# Reading a minibinder's interface with a bacterial deacetylase

The binder covers a patch of a bacterial N-acetylglucosaminylphosphatidylinositol deacetylase where a helix lies beside a strand. The patch mixes nonpolar side chains with exposed backbone and charged groups. Our binder, a helical protein of 83 residues, meets it mainly through its first and third helices.

Target sequence: MKQRVLVVAPHPDDETLGCGGTLLKHKTRGDDIFCLFITNVFVCDGYSEETVACRQSEIETVVKTYGIEKTLKLDLPASKLDTVALVNLVGSIREIFMAVKPSVVYIPGRNDIHSDHTITFAASVSALKSFRCPFVRRVLMYETISETEFAPPLSCSGFTPNSFSDISEYLEQKIAIMKIYNNELCEHPFPRSVNNIRALATFRGATAGVTYAESFMLLRETW

Starting binder: HESPREYVEDYRENRRAMRREDAYDGYDAYEYDDSEAGRAWRALRRRVRRQVYEVLRGYLRKNGYDEDYDFEEDDEEWRRARR

Co-folded model of the target and the binder:
């Protein structure tokens, strides 16, 4: 049956790094795809007008490529989510979940080196309390290269995937979409490289018994 | 599966229930705050509500309900924010 899926992305590009192949798979299945971007870049926060305009154009192209039904934006300042009262972020995310009524939600990793990811995870989990969002049947936490693997090894709650999406048919499109985000990829040994995106998908694929996979921690499912 | 009208009405019922919980959780405490934090919160809430209404209108149109439904007239909180 056709599903409504929502990806929560702290920054534009996280939805593709963590879920790009899986989002393409949802598109092929005829699912309605929604994307919630938590932060953006703005001139008043010190970004050049050119950077802001380029990011806007990149987002529009990516959204069109996934066939995203609706893009939602909180337009909070990148790298500064720690300055936002958590209750306000939770309330905002909750209201968006109530309007979209997704059955599947993808959220960023909790033990990520980037504070925006950790804060977004906490706010999203709080907003997803089952009594508030009974329509949500699956909650999946995704990983992002250059973020998740750099988290200090002091956490007892690392990323340990238990759900694998076969993206063998979608990996090359995922890579093409990542290239739309200008300046987000560099050559190996830079962690965000085409080589490393392919390597991670290969590694997760081997775990799942497929050529390429994206992996997730399934946090909750009601069936 | 609910009809498009039931979908919109379900959102409204949930929003009313959320308002009662928000008062309990302190979410509404920022509504009347003059500080920079209070202004930022109200701006965020306006941005969220506008996009929510776009989602609901889009859902109605996609399902053949091409009416000019004014969600903003039924939202007392939104009307106060526009003053």
């Amino acid at each position: 049956m056709k599903q409504r899926v929502l990806v929560v992305a702290p920054h534009p590009d996280d939805e593709t790094l963590g879920c790009g192949g899986t989002l393409l798979k949802h598109k092929t299945r005829g699912d309605d795809i929604f994307c919630l971007f938590i932060t953006n870049v703005f001139v008043c926060d010190g970004y050049s007008e050119e950077t802001v305009a380029c990011r806007q154009s990149e987002i529009e192209t990516v959204v069109k490529t996934y066939g995203i039904e609706k893009t939602l934006k909180l337009d909070l300042p990148a790298s500064k989510l720690d300055t936002v009262a958590l209750v306000n972020l939770v309330g905002s995310i909750r209201e968006i979940f109530m309007a979209v009524k997704p059955s599947v939600v993808y959220i960023p990793g909790r033990n990520d080196i980037h504070s925006d990811h950790t804060i977004t995870f906490a706010a999203s989990v709080s907003a997803l309390k089952s009594f508030r969002c009974p329509f949500v049947r699956r909650v999946l936490m995704y990983e992002t290269i250059s973020e998740t693997e750099f988290a200090p090894p002091l956490s007892c709650s690392g990323f340990t995937p238990n759900s694998f999406s076969d993206i063998s048919e979608y990996l090359e499109q995922k890579i093409a979409i990542m290239k739309i985000y200008n300046n987000e990829l560099c050559e190996h040994p830079f962690p965000r490289s085409v080589n490393n995106i392919r390597a991670l998908a290969t590694f997760r694929g081997a775990t799942a018994g497929v050529t390429y996979a994206e992996s997730f921690m399934l946090l909750r499912e009601t069936w | 599966h609910e009809s498009p009208r039931e979908y919109v009405e379900d959102y409204r019922e949930n929003r009313r229930a959320m308002r009662r919980e928000d008062a309990y959780d302190g979410y509404d405490a920022y509504e009347y705050d003059d500080s920079e934090a209070g202004r930022a919160w109200r701006a965020l809430r306006r941005r969220v509500r506008r996009q929510v209404y776009e989602v609901l209108r889009g859902y109605l149109r996609k399902n053949g309900y091409d009416e000019d439904y004014d969600f903003e007239e039924d939202d007392e909180e939104w009307r106060r924010a526009r003053r």

Every structure and binding effect described here is computed, with no laboratory measurement behind it. Each mutant is compared with the parent, meaning the best design so far.

## The target's helix and its charged flanks

Q: Binder E21 forms a salt bridge with target R132, V48 packs on target S92, E95 and I96, and K62 pairs with target D32 and E69. Judge the E21M, V48I, K62R mutant: does predicted binding drop?

A: Yes, it drops sharply, and no reliable bound structure emerges. Methionine cannot form a salt bridge, and isoleucine may crowd the target helix, but we cannot separate the three mutations.

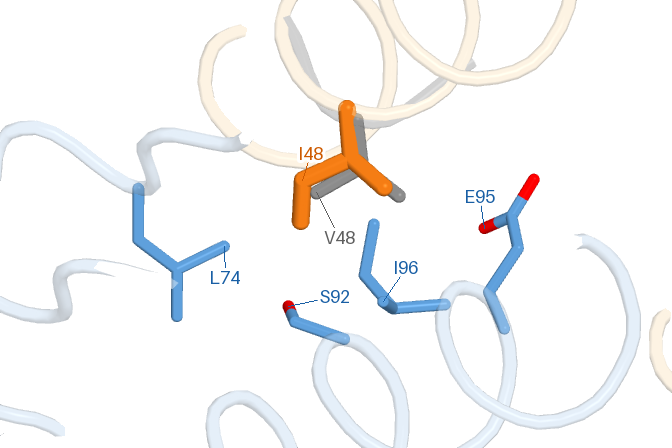
Binder V48I near target S92, E95 and I96, with the old side chain gray, the new one orange and target residues blue. In every panel, a dashed line is a polar contact in that particular model; a bond that most other predictions lack is treated as absent in the text.

Q: Binder M18 lies against target R94, E95 and M98, while E21 pairs with R132. Do M18L and E21L weaken predicted binding?

A: Yes, they do. L18 reaches only M98, and L21 rests on target F131 and R132 without a charge pair. Binder Y7 also loses its hydrogen bond to target R4. The new nonpolar contact probably fails to repay these losses.

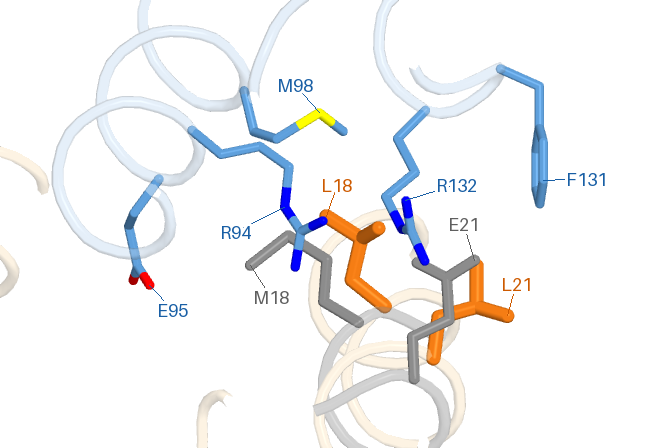
Binder M18L and E21L with target R94, E95, M98, F131 and R132.

Q: Binder E54 pairs with target K70, and K62 bridges target D32 and E69 close to the like-charged K2. Would E54L with K62R make the binder better?

A: Probably not; the prediction looks worse. L54 only grazes K70, and R62 keeps E69 but loses D32. Some packing by binder Y7 and M18 also disappears. Thinner charge pairing at this edge is a plausible cause.

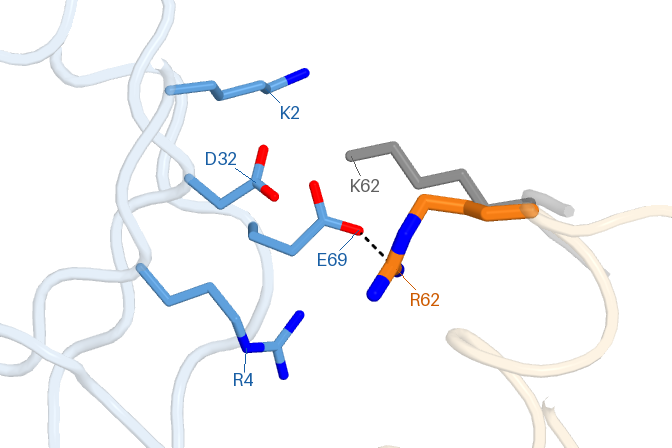
Binder K62R with target K2, R4, D32 and E69.

Q: Binder R47 hydrogen-bonds to the backbone of target L74 and touches D75, while V55 sits against target K70 and V100. Can you tell me whether binding gets worse or better with R47Q and V55I?

A: Worse, most likely, in the prediction. Q47 bonds to the backbone of both K73 and L74 but leaves D75. I55 moves to target L72, and binder K62 loses its bridge to D32. The third helix may sit less well, despite the added hydrogen bond.

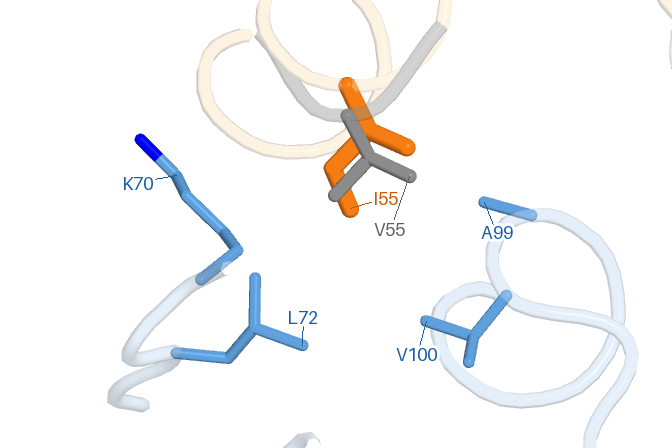
Binder V55I among target K70, L72, A99 and V100.

## The rim of the patch

Q: Binder E2 pairs with target K101, M18 covers R94, E95 and M98, and E21 pairs with R132. Judge the E2R, M18W, E21D mutant: does predicted binding drop?

A: No, it holds about steady. R2 makes no lasting contact, and W18 touches only R94, while D21 preserves the bridge to R132. The E2 salt bridge seems dispensable here, although opposing effects could be cancelling.

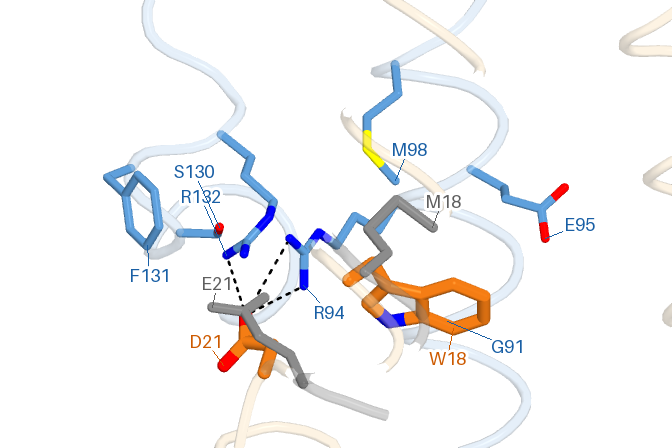
Binder M18W and E21D near target R94, E95, M98 and R132.

Q: Binder D10 forms a salt bridge with target K101, and Y27 rests on target V87 and G91. Do D10N and Y27F weaken binding?

A: No, predicted binding looks much the same. N10 hardly reaches K101, and F27 keeps V87 but leaves G91. Binder Y11 gains packing on target E95, while Y7 loses packing on R4. Neither the D10 charge nor the Y27 hydroxyl appears essential.

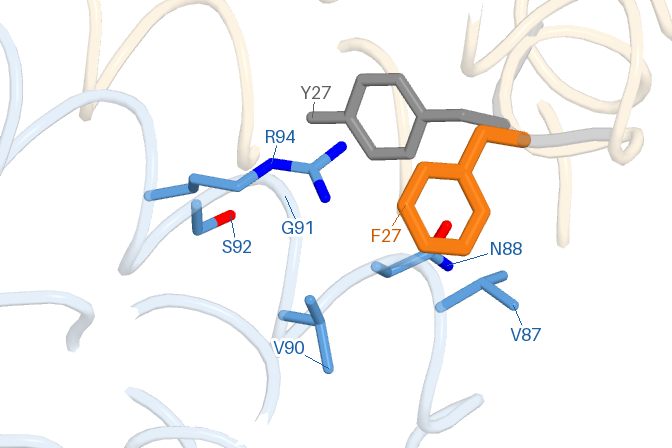
Binder Y27F near target V87, N88 and G91.

Q: Binder E2 pairs with target K101. Q51 lies on target L72 and K73 and hydrogen-bonds to the K73 backbone. Would E2K with Q51Y improve the binder?

A: Probably not; it looks far worse, with no dependable complex predicted. Since position 2 has already tolerated a positive charge, suspicion falls on Q51Y. A bulky ring may fit poorly where a slender amide meets the strand.

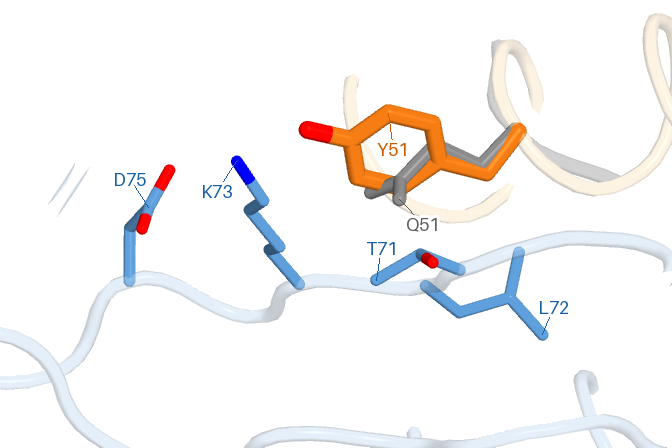
Binder Q51Y beside target T71, L72, K73 and D75.

Q: Binder D22 pairs with target R94, whereas H1 and R45 make no steady target contact. Does binding get worse or better with H1G, D22L and R45H?

A: Better, according to the prediction, and this mutant becomes the parent. L22 packs on target V87, and G1 and H45 make no lasting contact. Binder E21 takes over the bridge to R94, D25 reaches V87, and M18 reaches G91, though Y7 and V55 lose some packing. Covering a nonpolar spot while keeping R94 paired may explain the gain, but D22L is not tested alone.

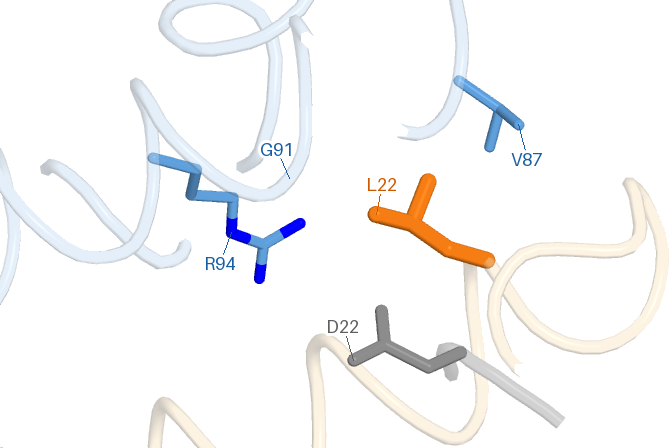
Binder D22L with target V87, G91 and R94.

## Where the third helix meets the target

Q: Binder H45 has no steady partner, R47 contacts target L74 and D75, and V48 sits on target S92 and E95. Judge the H45F, R47W, V48I mutant: does predicted binding drop?

A: Yes, steeply, leaving no trustworthy bound arrangement. All three side chains grow or become more rigid, so crowding is plausible. V48I also appeared in an earlier collapse, which makes it a suspect without isolating it.

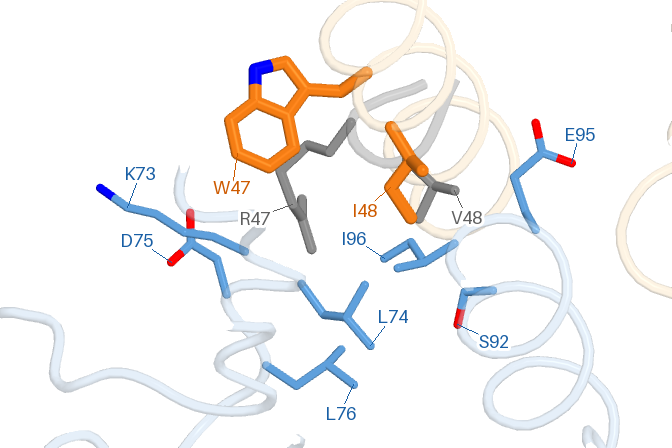
Binder V48I and R47W near target L74, D75, S92, E95 and I96.

Q: Binder L22 touches target V87, L44 touches L74, and Q51 touches L72 while bonding to the K73 backbone. Do L22N, L44E and Q51Y weaken predicted binding?

A: Yes, severely, and the binder cannot be placed with confidence. Two leucines facing nonpolar residues become polar, one of them charged. Q51Y is also present again, so any of the three could contribute.

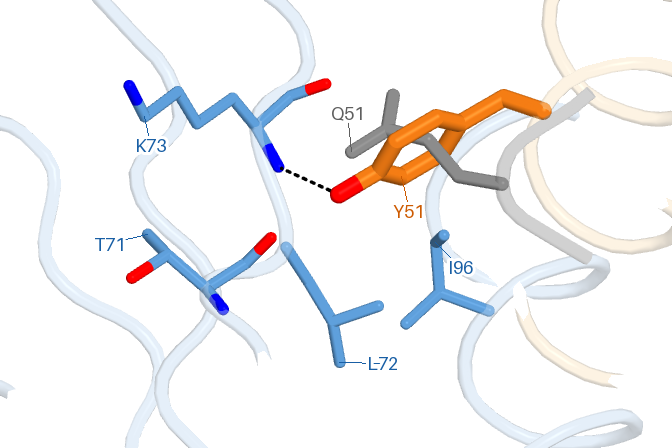
Binder Q51Y with target T71, L72, K73 and I96.

Q: Binder Q51 holds the target strand at L72 and K73, and K62 pairs with target D32 and E69. Would Q51N with K62F make the binder better?

A: Probably not; predicted binding is weaker. N51 preserves both the packing and the backbone hydrogen bond. F62 merely rests on E69, and binder V52 loses touch with target I96. Losing the lysine's salt bridges is the likelier cause, as phenylalanine offers acidic residues no complementary charge.

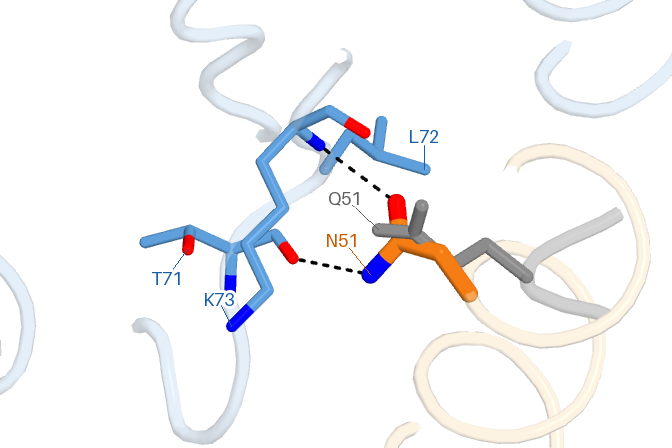
Binder Q51N beside target T71, L72 and K73.

Q: Binder D10 pairs with target K101, and L44 packs on target L74. Can you tell me whether binding gets worse or better with D10E and L44N?

A: Most likely neither, as the prediction hardly moves. E10 keeps the salt bridge, and N44 hydrogen-bonds to the L74 backbone. Binder H45 gains a hydrogen bond to target E95, while V48 loses contact with it. A neutral amide at position 44 can apparently trade packing for backbone bonding.

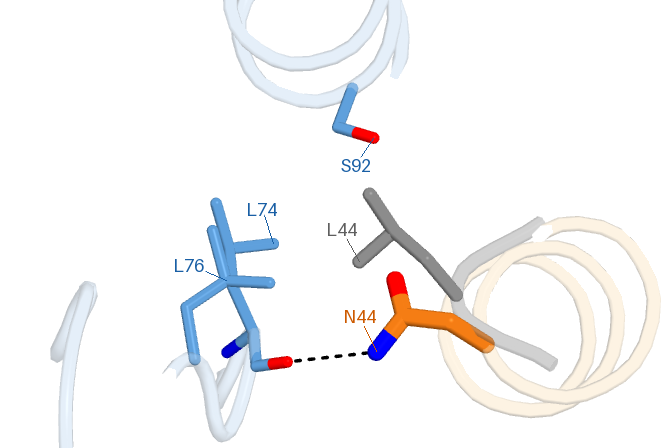
Binder L44N near target L74, L76 and S92.

Q: Binder W41 leans on target N88, and V52 packs against target E95, I96 and A99. Judge the W41I, V52A mutant: does predicted binding drop?

A: No, it climbs, and we carry both mutations into the new parent. I41 still touches N88, while A52 only brushes E95 and A99. Binder L44 now reaches target L76, H45 hydrogen-bonds to N88, and Y11 packs on E95, although M18 leaves E95 and R47 leaves D75. Smaller side chains may let the helix settle more favorably, but the credit belongs to the pair.

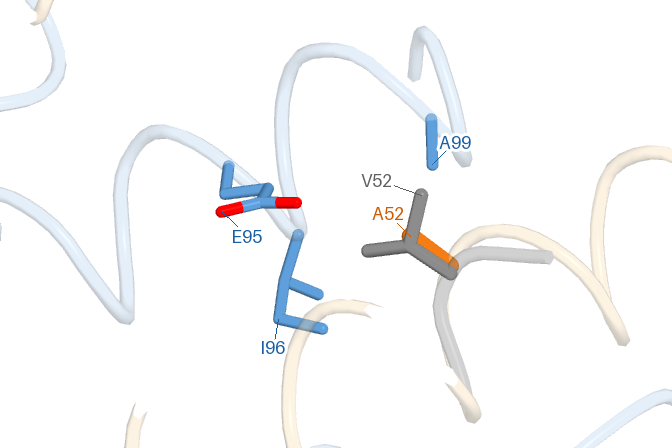
Binder V52A facing target E95, I96 and A99.

## Along the binder's first helix

Q: Binder D10 pairs with target K101, R15 lies against E95, and M18 spans G91, R94 and M98. Do D10K, R15K and M18L weaken predicted binding?

A: Yes, they do. K10 scarcely contacts K101, and L18 loses G91. K15 forms a salt bridge with E95, but binder R49 loses its own. Charge repulsion at K101 and leucine's shorter reach could both count against this mutant.

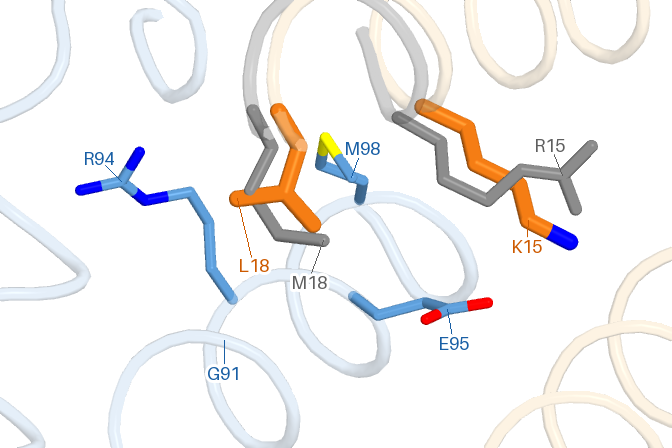
Binder M18L and R15K with target G91, R94, E95 and M98.

Q: Binder N14 touches target M98, while A81, in the fourth helix, has no steady target contact. Would N14R with A81L make the binder better?

A: Probably yes; predicted binding improves, and this becomes the parent. R14 keeps M98 and extends to target P134, despite approaching the positive K101. Binder R47 regains D75. The longer arginine plausibly covers more surface. L81 stays off the target, so the contacts do not explain any part it plays.

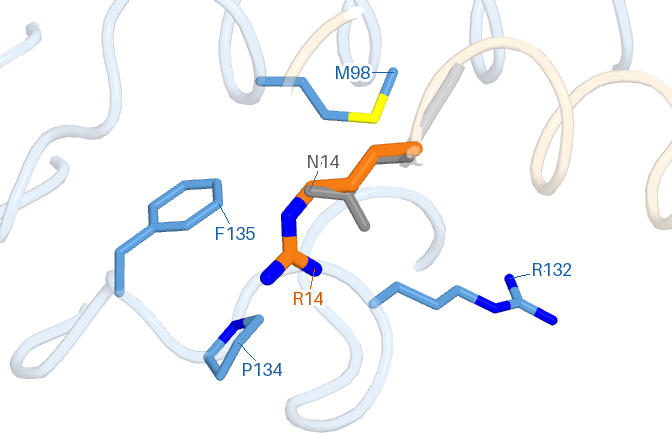
Binder N14R near target M98, R132, P134 and F135.

Q: Binder Y7 hydrogen-bonds to target R4 and the backbone of A99 and V100, and packs on K101. R15 touches target E95, and D25 touches V87. Does binding get worse or better with Y7W, R15M and D25E?

A: Worse, the prediction suggests. W7 packs on R4 and K101 and keeps the bond to A99, but loses those to R4 and V100. M15 touches E95 and M98, and E25 stays on V87. Tryptophan probably cannot replace the tyrosine hydroxyl, which can both donate and accept hydrogen bonds, though the other mutations may contribute.

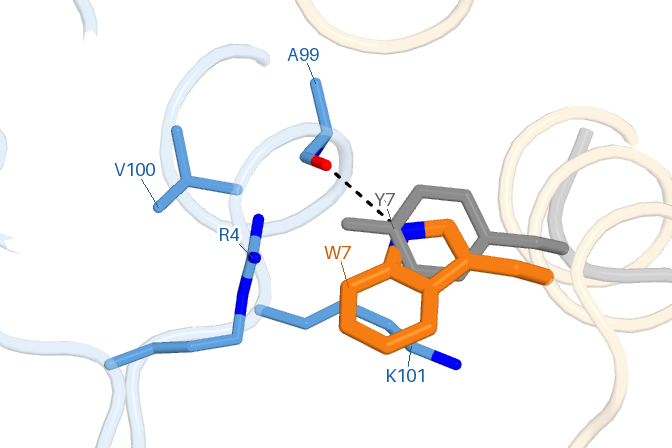
Binder Y7W with target R4, A99, V100 and K101.

## What this surface wants

The best design overall carries H1G, N14R, D22L, W41I, R45H, V52A and A81L. Its predicted binding is far better than the starting binder's, and its interface is modelled with confidence.

Final binder: GESPREYVEDYRERRRAMRRELAYDGYDAYEYDDSEAGRAIRALHRRVRRQAYEVLRGYLRKNGYDEDYDFEEDDEEWRRLRR

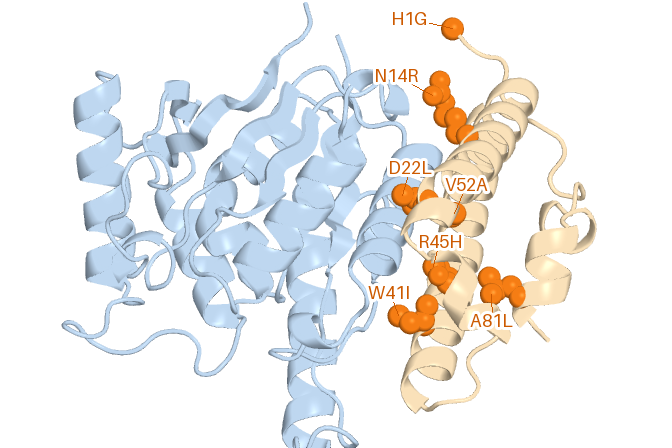
The final complex, with the target pale blue, the binder pale orange and side chains that differ from the start as orange spheres.

The predictions favor covering the target helix with nonpolar surface: binder L22 on V87, M18 across G91, R94 and M98, and the long arm of R14 on M98 and P134. On the binder's third helix they favor modest sizes, with I41 and H45 at target N88, V48 against S92, E95 and I96, and alanine at 52.

Around that center, they favor polar groups matched to their partners. Binder Y7 bonds to target R4 and the backbone of A99 and V100, while R47 and Q51 bond to the backbone of L74 and K73. Binder E21 pairs with target R94 and R132, R49 with E95, E54 with K70, and K62 with D32 and E69. Positions 2, 10, 27 and 44 tolerate some substitutions.

Because the mutations come in groups, the warnings are inferences. The predictions argue against added bulk at binder positions 48 and 51, leucine at 18, tryptophan at 7, and nonpolar replacements for the charges at 21, 54 and 62.